Designing a nanobody against ORF111

Target, ORF111 of the Stutzerimonas stutzeri subgroup (possibly a single domain): MNAAYKIFTDCSSKEAAVKVAKRYFSTIGSEPSTLTIAPYHKGGFLIAGAIPISAHNWPEIIFEALSIAQNVGRAWVITGNIDEELDAWTSDSAISGVSSIQLQVVRTCA

Starting nanobody: QVQLVESGGGLVQVGGSLRLSCVVSGSLFSFGAVGWYRQAPGKRREMVADIEGPFNADYAGSVKGRFTISRDNAKKTSYLQMNNVKPEDTGVYYCRLGDDDTYWGQGTQVTVSS

This is the structural model for those sequences.
């Protein structure tokens, strides 16, 4: 099970965005299983990827994902239907250069 | 495959209101950023509004205060509420989905008449 994240930055270069990504994952203490860093259409760079979640049942998956999230941001807003997904957003990141973060885990039925 | 279907377009009088909808479907859906764009004949497609989650709605200066973008993640739908419409709002309105990949709808025509 993976948690997807999208990290919206104010970076003006890819090199700056790479440094932000390194700090983000160092703070989480986890290596991303996938990683992309590309210009974002509204300006800055978008860092997108996935991190592994070790829990197997849905309540524990949510707890693990949110426990990781608290290390990189505050005041997370949960949207959508929690029975189907965890969709968490914050505009209050602990990482310099980050304007907002989306953390998403989709509940698989299979 | 991701599909976007706009609806709600039509004829509206100057000063009137219209609500556009964009419904997203597909096997894998990440409802991160949604945008509305418009294109008048002979002009480039331009951004009208964009929303990233619950916080980050941005608007073109020409529509600020008149249009409101919103989203309903449970219905996988974005809305564009158009109030106090003007003749310059005439055009084909497209929704855009994507942060790293871009998907476009087929468009819905809005015609503002006096």
């Amino acid at each position: 099970m993976n948690a997807a994240y999208k990290i919206f930055t104010d970076c003006s270069s890819k090199e700056a965005a790479v440094k932000v990504a390194k700090r983000y994952f160092s703070t989480i203490g986890s290596e991303p299983s996938t990683l992309t860093i590309a210009p974002y259409h509204k300006g800055g760079f978008l860092i997108a990827g996935a991190i592994p979640i070790s829990a197997h049942n849905w309540p524990e998956i949510i707890f693990e994902a949110l426990s990781i999230a608290q290390n990189v941001g505050r005041a997370w807003v949960i949207t959508g239907n929690i029975d189907e997904e965890l969709d968490a957003w914050t505009s209050d990141s602990a990482i310099s250069g980050v304007s907002s973060i989306q953390l998403q885990v989709v509940r698989t039925c299979a | 495959q991701v599909q976007l279907v706009e609806s709600g377009g039509g004829l509206v009088q100057v000063g009137g209101s219209l609500r556009l909808s964009c419904v997203v479907s597909g096997s894998l859906f990440s409802f991160g950023a949604v945008g509305w764009y418009r294109q008048a004949p002979g002009k480039r497609r331009e951004m009208v509004a964009d929303i990233e989650g619950p916080f980050n709605a941005d608007y073109a200066g020409s529509v600020k205060g008149r249009f409101t973008i919103s989203r309903d993640n449970a219905k996988k739908t974005s809305y564009l509420q158009m109030n106090n419409v003007k003749p310059e709002d005439t055009g084909v309105y497209y929704c855009r989905l994507g942060d790293d990949d871009t998907y476009w709808g087929q468009g819905t025509q809005v015609t503002v008449s006096s």

The site was a strand surface bearing the target's K6, F8, Y40, W89 and Q102, bordered by loop residues including H41, K42 and S91. The nanobody engaged it largely through CDR2. Numbering runs sequentially along each chain, without an antibody scheme.

All structures and outcomes here are a model's predictions, plausible but never checked by experiment. Each design was made from the best so far, the incumbent, and compared with it. Substitutions always refer to the binder.

1. G53→W + P54→V, in CDR2, scored below the starting design. G53 had grazed the target's W89, while P54 rested on its V77 and W89. The variant had no reliable placement; added bulk or the loss of glycine and proline may have disturbed the turn.

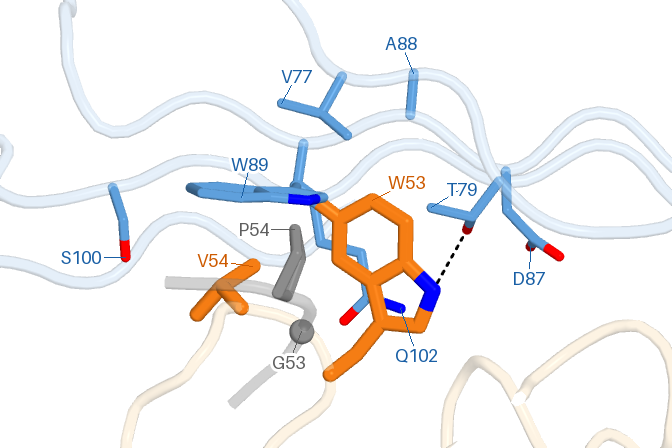
G53→W + P54→V near target V77 and W89, with old side chains gray, new ones orange and target residues blue. The close-ups each come from a single predicted structure, whose polar contacts are dashed; the description keeps to bonds found in a majority of the models.

2. Predicted affinity was lower for F29→H + D50→N. F29 in CDR1 had only brushed the target's Q104, but D50 in CDR2 had hydrogen-bonded to its H41 and formed a salt bridge with K42. No dependable pose emerged, possibly because neutral asparagine cannot keep that bridge.

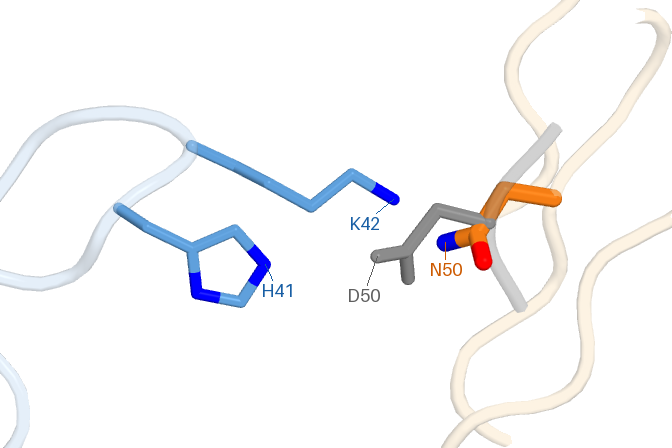
D50→N beside target H41 and K42.

3. F55→L + D99→M also scored below the incumbent. F55 in CDR2 had covered the target's V77, W89, T90 and S91, and D99 in CDR3 had paired with its K6. A ring and a charge disappeared together, and the uncertain pose left their effects inseparable.

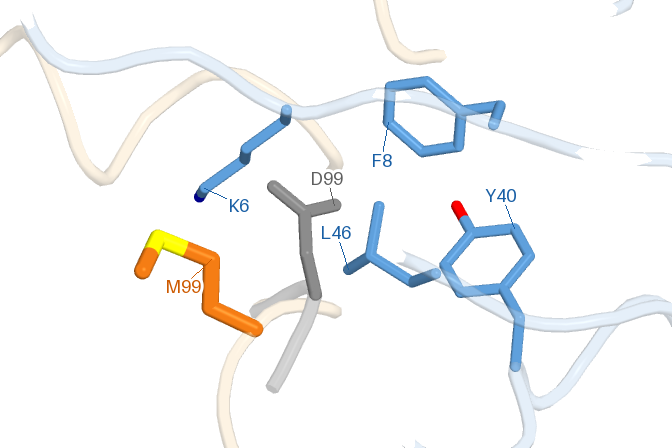
D99→M near target K6 and F8, with the variant laid onto the earlier pose.

4. With E52→Y + N56→Y in CDR2, predicted affinity was lower. N56 had made little contact, but E52 had lain against the target's F8 and Y40, hydrogen-bonded to Y40 and bridged to K42. The model could not settle on a pose, perhaps for want of that acid.

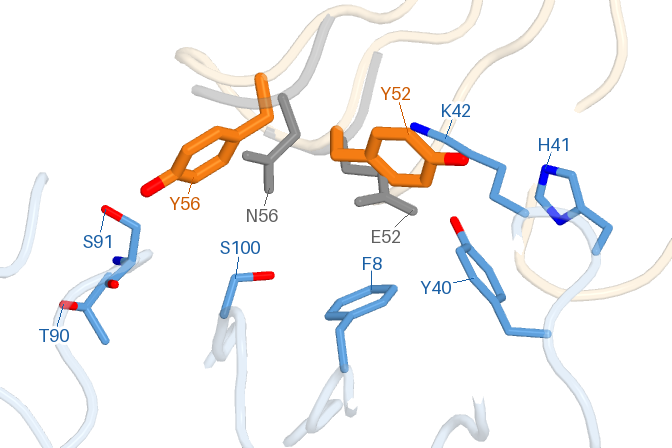
E52→Y + N56→Y near target F8, Y40 and K42, laid onto the earlier pose.

5. F29→N + E52→Y scored below the incumbent. Binder F29 had been peripheral, and again no trustworthy pose was found. Two losses sharing tyrosine 52 cast suspicion on it, though neither isolated it.

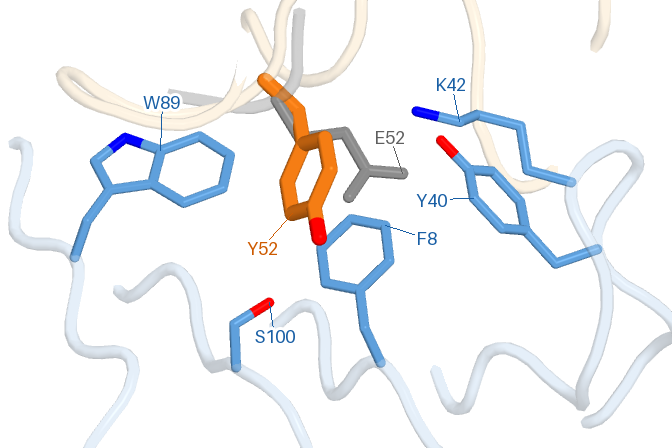
E52→Y among target F8, Y40 and K42.

6. D50→T + G53→V gave lower predicted affinity, leaving the start as incumbent. Threonine removed the charge facing the target's K42, and valine put a branched side chain beside its W89. Either might explain the unresolved pose.

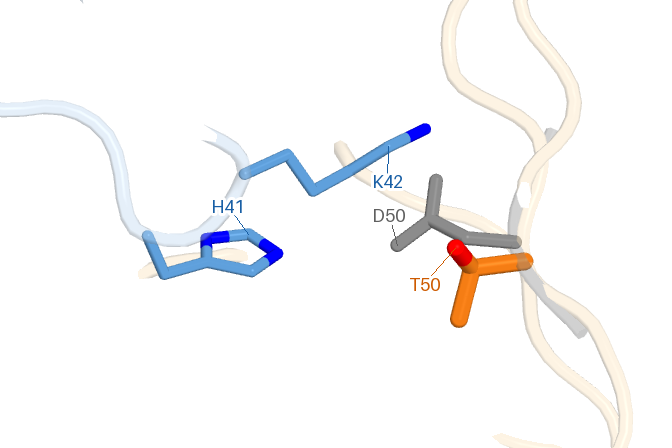
D50→T next to target H41 and K42.

7. G53→H + A57→T, in CDR2, scored above the start and became the incumbent. H53 lay against the target's W89 and Q102 and hydrogen-bonded to S100, a combination suited to a small polar ring. T57, previously without steady contact, only skimmed the target's K42. The binder shifted: its F31 reached target A4 and Y5 and its S30 bonded to E85, while it lost V77 and the bridge from E52 to K42.

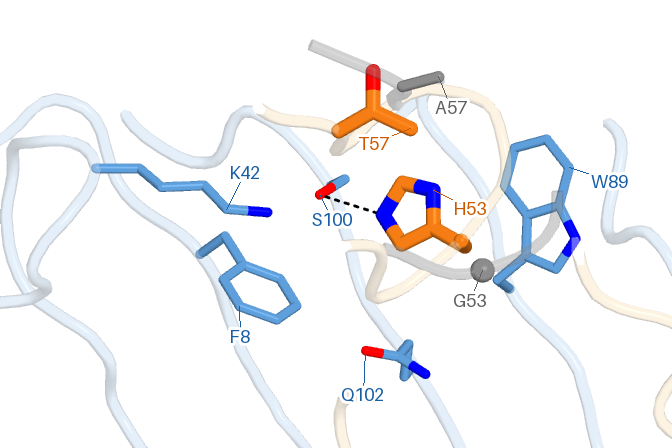
G53→H + A57→T near target K42, W89, S100 and Q102.

8. Predicted affinity was higher with L28→G + F55→D, and both were kept. Glycine in CDR1 gave up leucine's contact with the target's V106. D55 stayed against the target's W89 and S91, as phenylalanine had, and added a hydrogen bond to S91. That bond may have helped, but so may a more flexible CDR1.

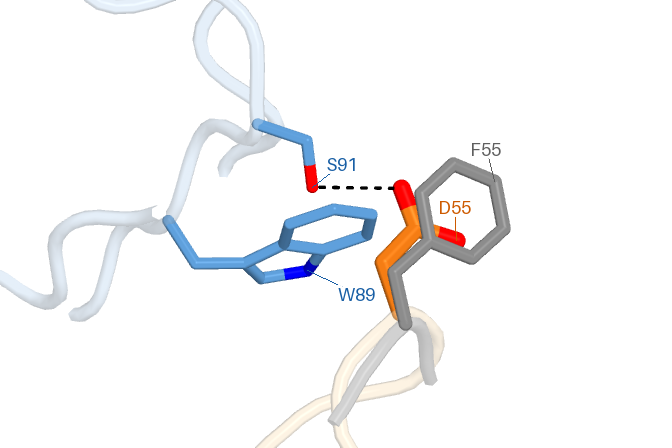
F55→D beside target W89 and S91.

9. D50→Y + D58→L, in CDR2, scored below the incumbent. Y50 hydrogen-bonded to the target's Y40 and leaned on H41, but the salt bridge to K42 was gone, as was binder E52's packing on Y40. L58 still touched K42. Stripping both acids from beside a lysine probably cost more than the new contacts repaid.

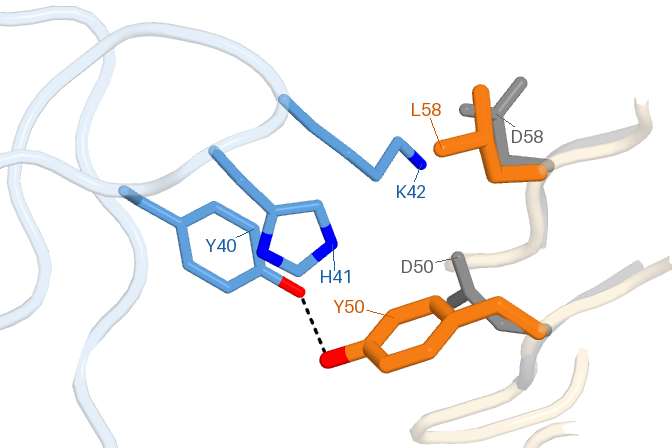
D50→Y + D58→L around target Y40, H41 and K42.

10. For H53→G + D99→Y, predicted affinity was far lower. Glycine surrendered histidine's hold on the target's W89, Q102 and S100. Y99 exchanged a salt bridge to K6 for packing across K6, F8, W89 and Q102. The binder moved and formed other salt bridges, but its F31 left target A4 and its S30 left E85 and D87. A well-packed new ring did not ensure a better design.

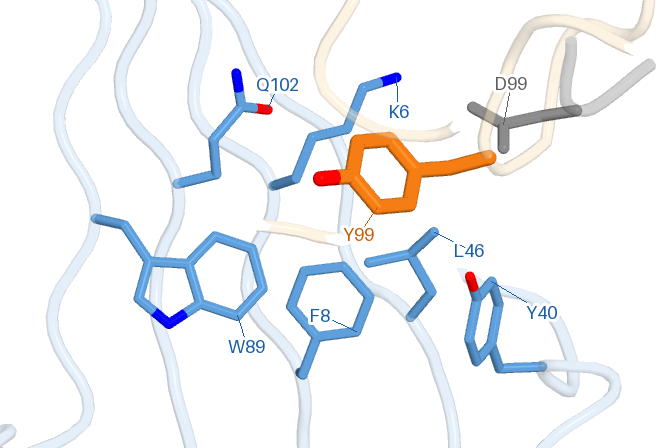
D99→Y against target K6, F8, W89 and Q102.

11. D55→R + N56→K scored below the incumbent. R55 kept contact with the target's W89 but lost S91. K56 lay on the target's F8 and Y40, with a backbone hydrogen bond to K42, which asparagine had also bonded. Extra positive charge may have been unwelcome so near the target's lysines.

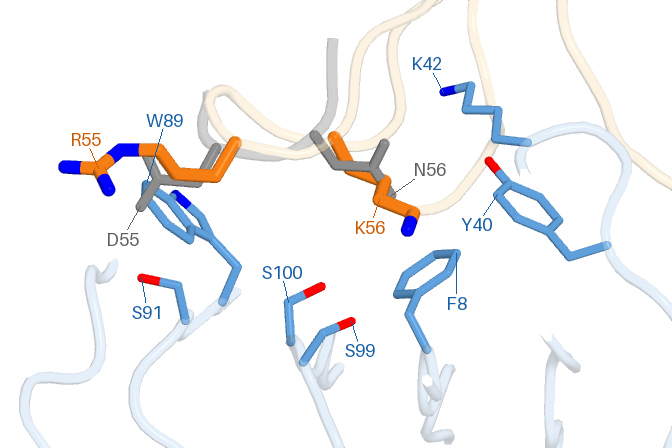
D55→R + N56→K near target F8, Y40, K42, W89 and S91.

12. F31→W + P54→I scored far below the incumbent. F31 in CDR1 had nestled among the target's A4, Y5, K6, Q102, L103 and Q104, and P54 had rested on W89. No credible pose remained. Tryptophan may have been too large, or CDR2 may have needed its proline.

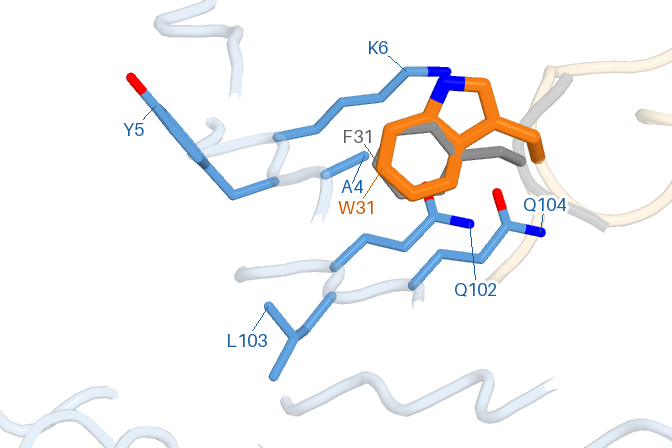
F31→W among target A4, Y5, K6, Q102, L103 and Q104.

13. F31→E alone made predicted affinity far lower. The backbone hydrogen bond to the target's K6 survived, but all the ring's packing vanished, and binder framework residues N73 and K76 lost target T79 and E84. The phenyl ring evidently served as an anchor that a flexible acid could not replace.

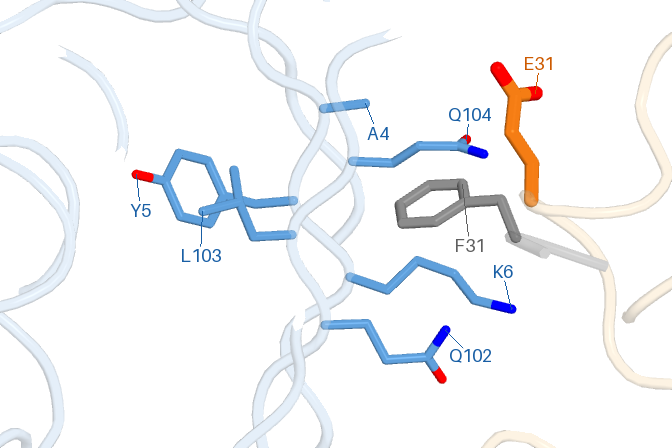
F31→E facing target A4, Y5, K6, Q102, L103 and Q104.

14. The single reversion H53→G scored far below the incumbent. Without the side chain that had met the target's W89, Q102 and S100, the binder found no convincing position. This isolated histidine's importance, and suggested that its removal had also hurt design 10.

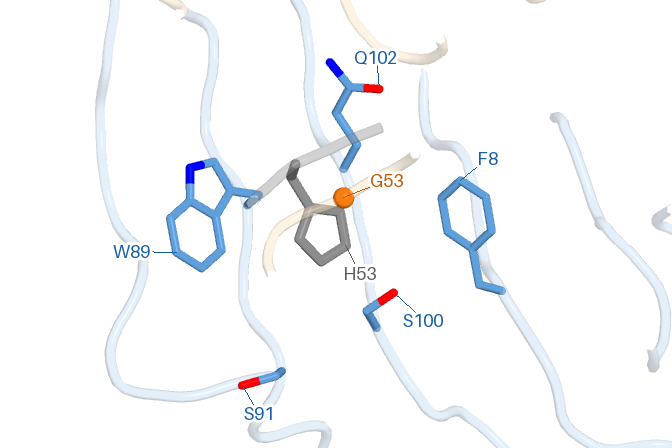
H53→G near target W89, S100 and Q102.

15. E52→Y + D55→G had far lower predicted affinity. E52 had by now been bridging to the target's K6 while engaging F8 and Y40; tyrosine merely lay on K42. G55 let go of the target's W89 and S91. The pose shifted, and new contacts, including binder D58's bridge to K42, apparently could not compensate.

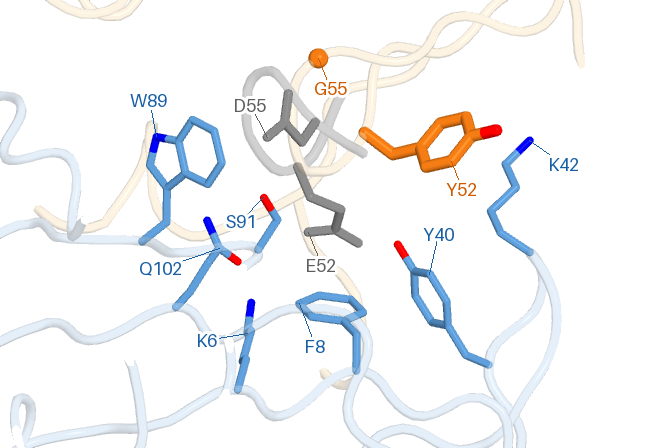
E52→Y + D55→G near target K6, F8, Y40, K42, W89 and S91.

16. S30→G + G32→A, in CDR1, scored above the incumbent and replaced it. G30 lost serine's hydrogen bond to the target's E85 and its packing on D87, while A32 gained only a light touch on K6. Binder E52 acquired a backbone hydrogen bond to target Q102. These contacts did not clearly explain the gain; the loop may have settled better around F31.

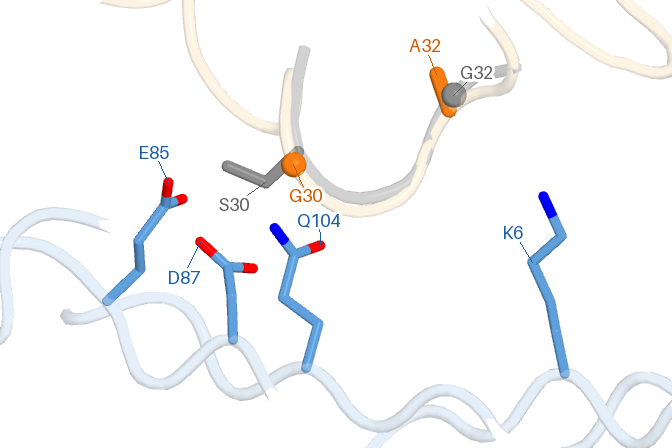
S30→G + G32→A near target K6, E85, D87 and Q104.

17. With A33→E in CDR1, predicted affinity was higher, and the substitution was kept. Alanine had scarcely reached the target's K6. Glutamate hydrogen-bonded to its Y40 and H41, lay against H41 and formed a salt bridge with K42, although binder D50 lost its bond to H41. A long acid seemed well matched to this cluster of donors and positive charge.

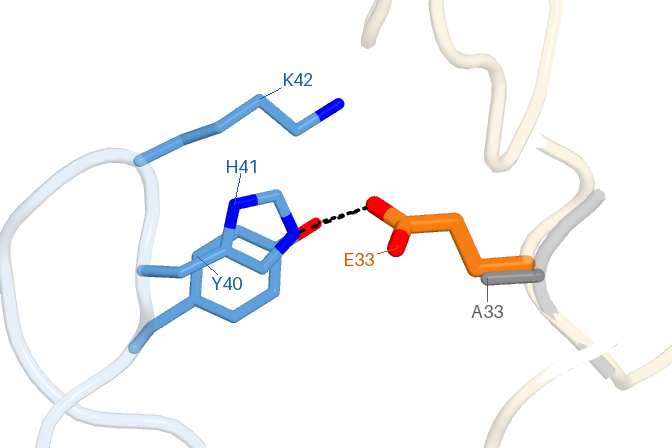
A33→E with target Y40, H41 and K42.

Design 17 was the best overall, scoring far above the start with a confidently modelled interface. It carried L28→G + S30→G + G32→A + A33→E + G53→H + F55→D + A57→T.

Final nanobody: QVQLVESGGGLVQVGGSLRLSCVVSGSGFGFAEVGWYRQAPGKRREMVADIEHPDNTDYAGSVKGRFTISRDNAKKTSYLQMNNVKPEDTGVYYCRLGDDDTYWGQGTQVTVSS

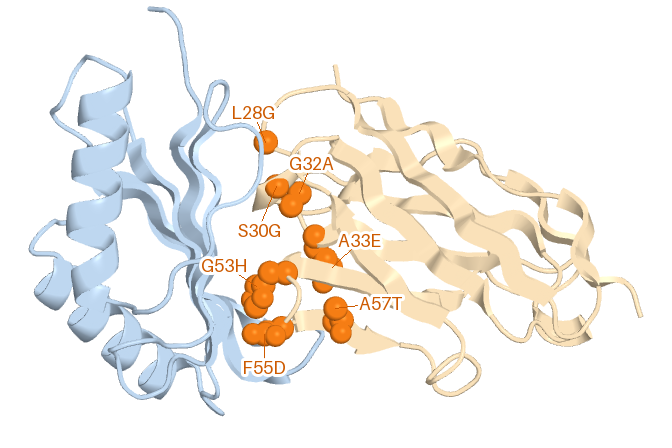
The final complex, with the target pale blue, the binder pale orange and side chains differing from the start as orange spheres.

The predictions favored two rings on the binder: phenylalanine at 31, across the target's A4 to K6 and Q102 to Q104, and histidine at 53, packing on W89 and bonding to S100. They also favored acids facing the target's lysines, with E33 and D50 at K42, and E52 and D99 at K6. Single substitutions supported positions 31, 33 and 53; the other preferences rested on paired changes.

Around this core, the best model placed binder P54 and D55 on the target's W89, with D55 bonding to S91, and kept small residues at 28, 30 and 32. Binder N56 and D58 flanked target K42, while framework N73, A74 and K76 met target T79, G80 and E84. The predictions argued against removing either ring and, less directly, against trading the acids at 50, 52 and 99 for neutral side chains, enlarging 31 or adding positive charge at 55 and 56.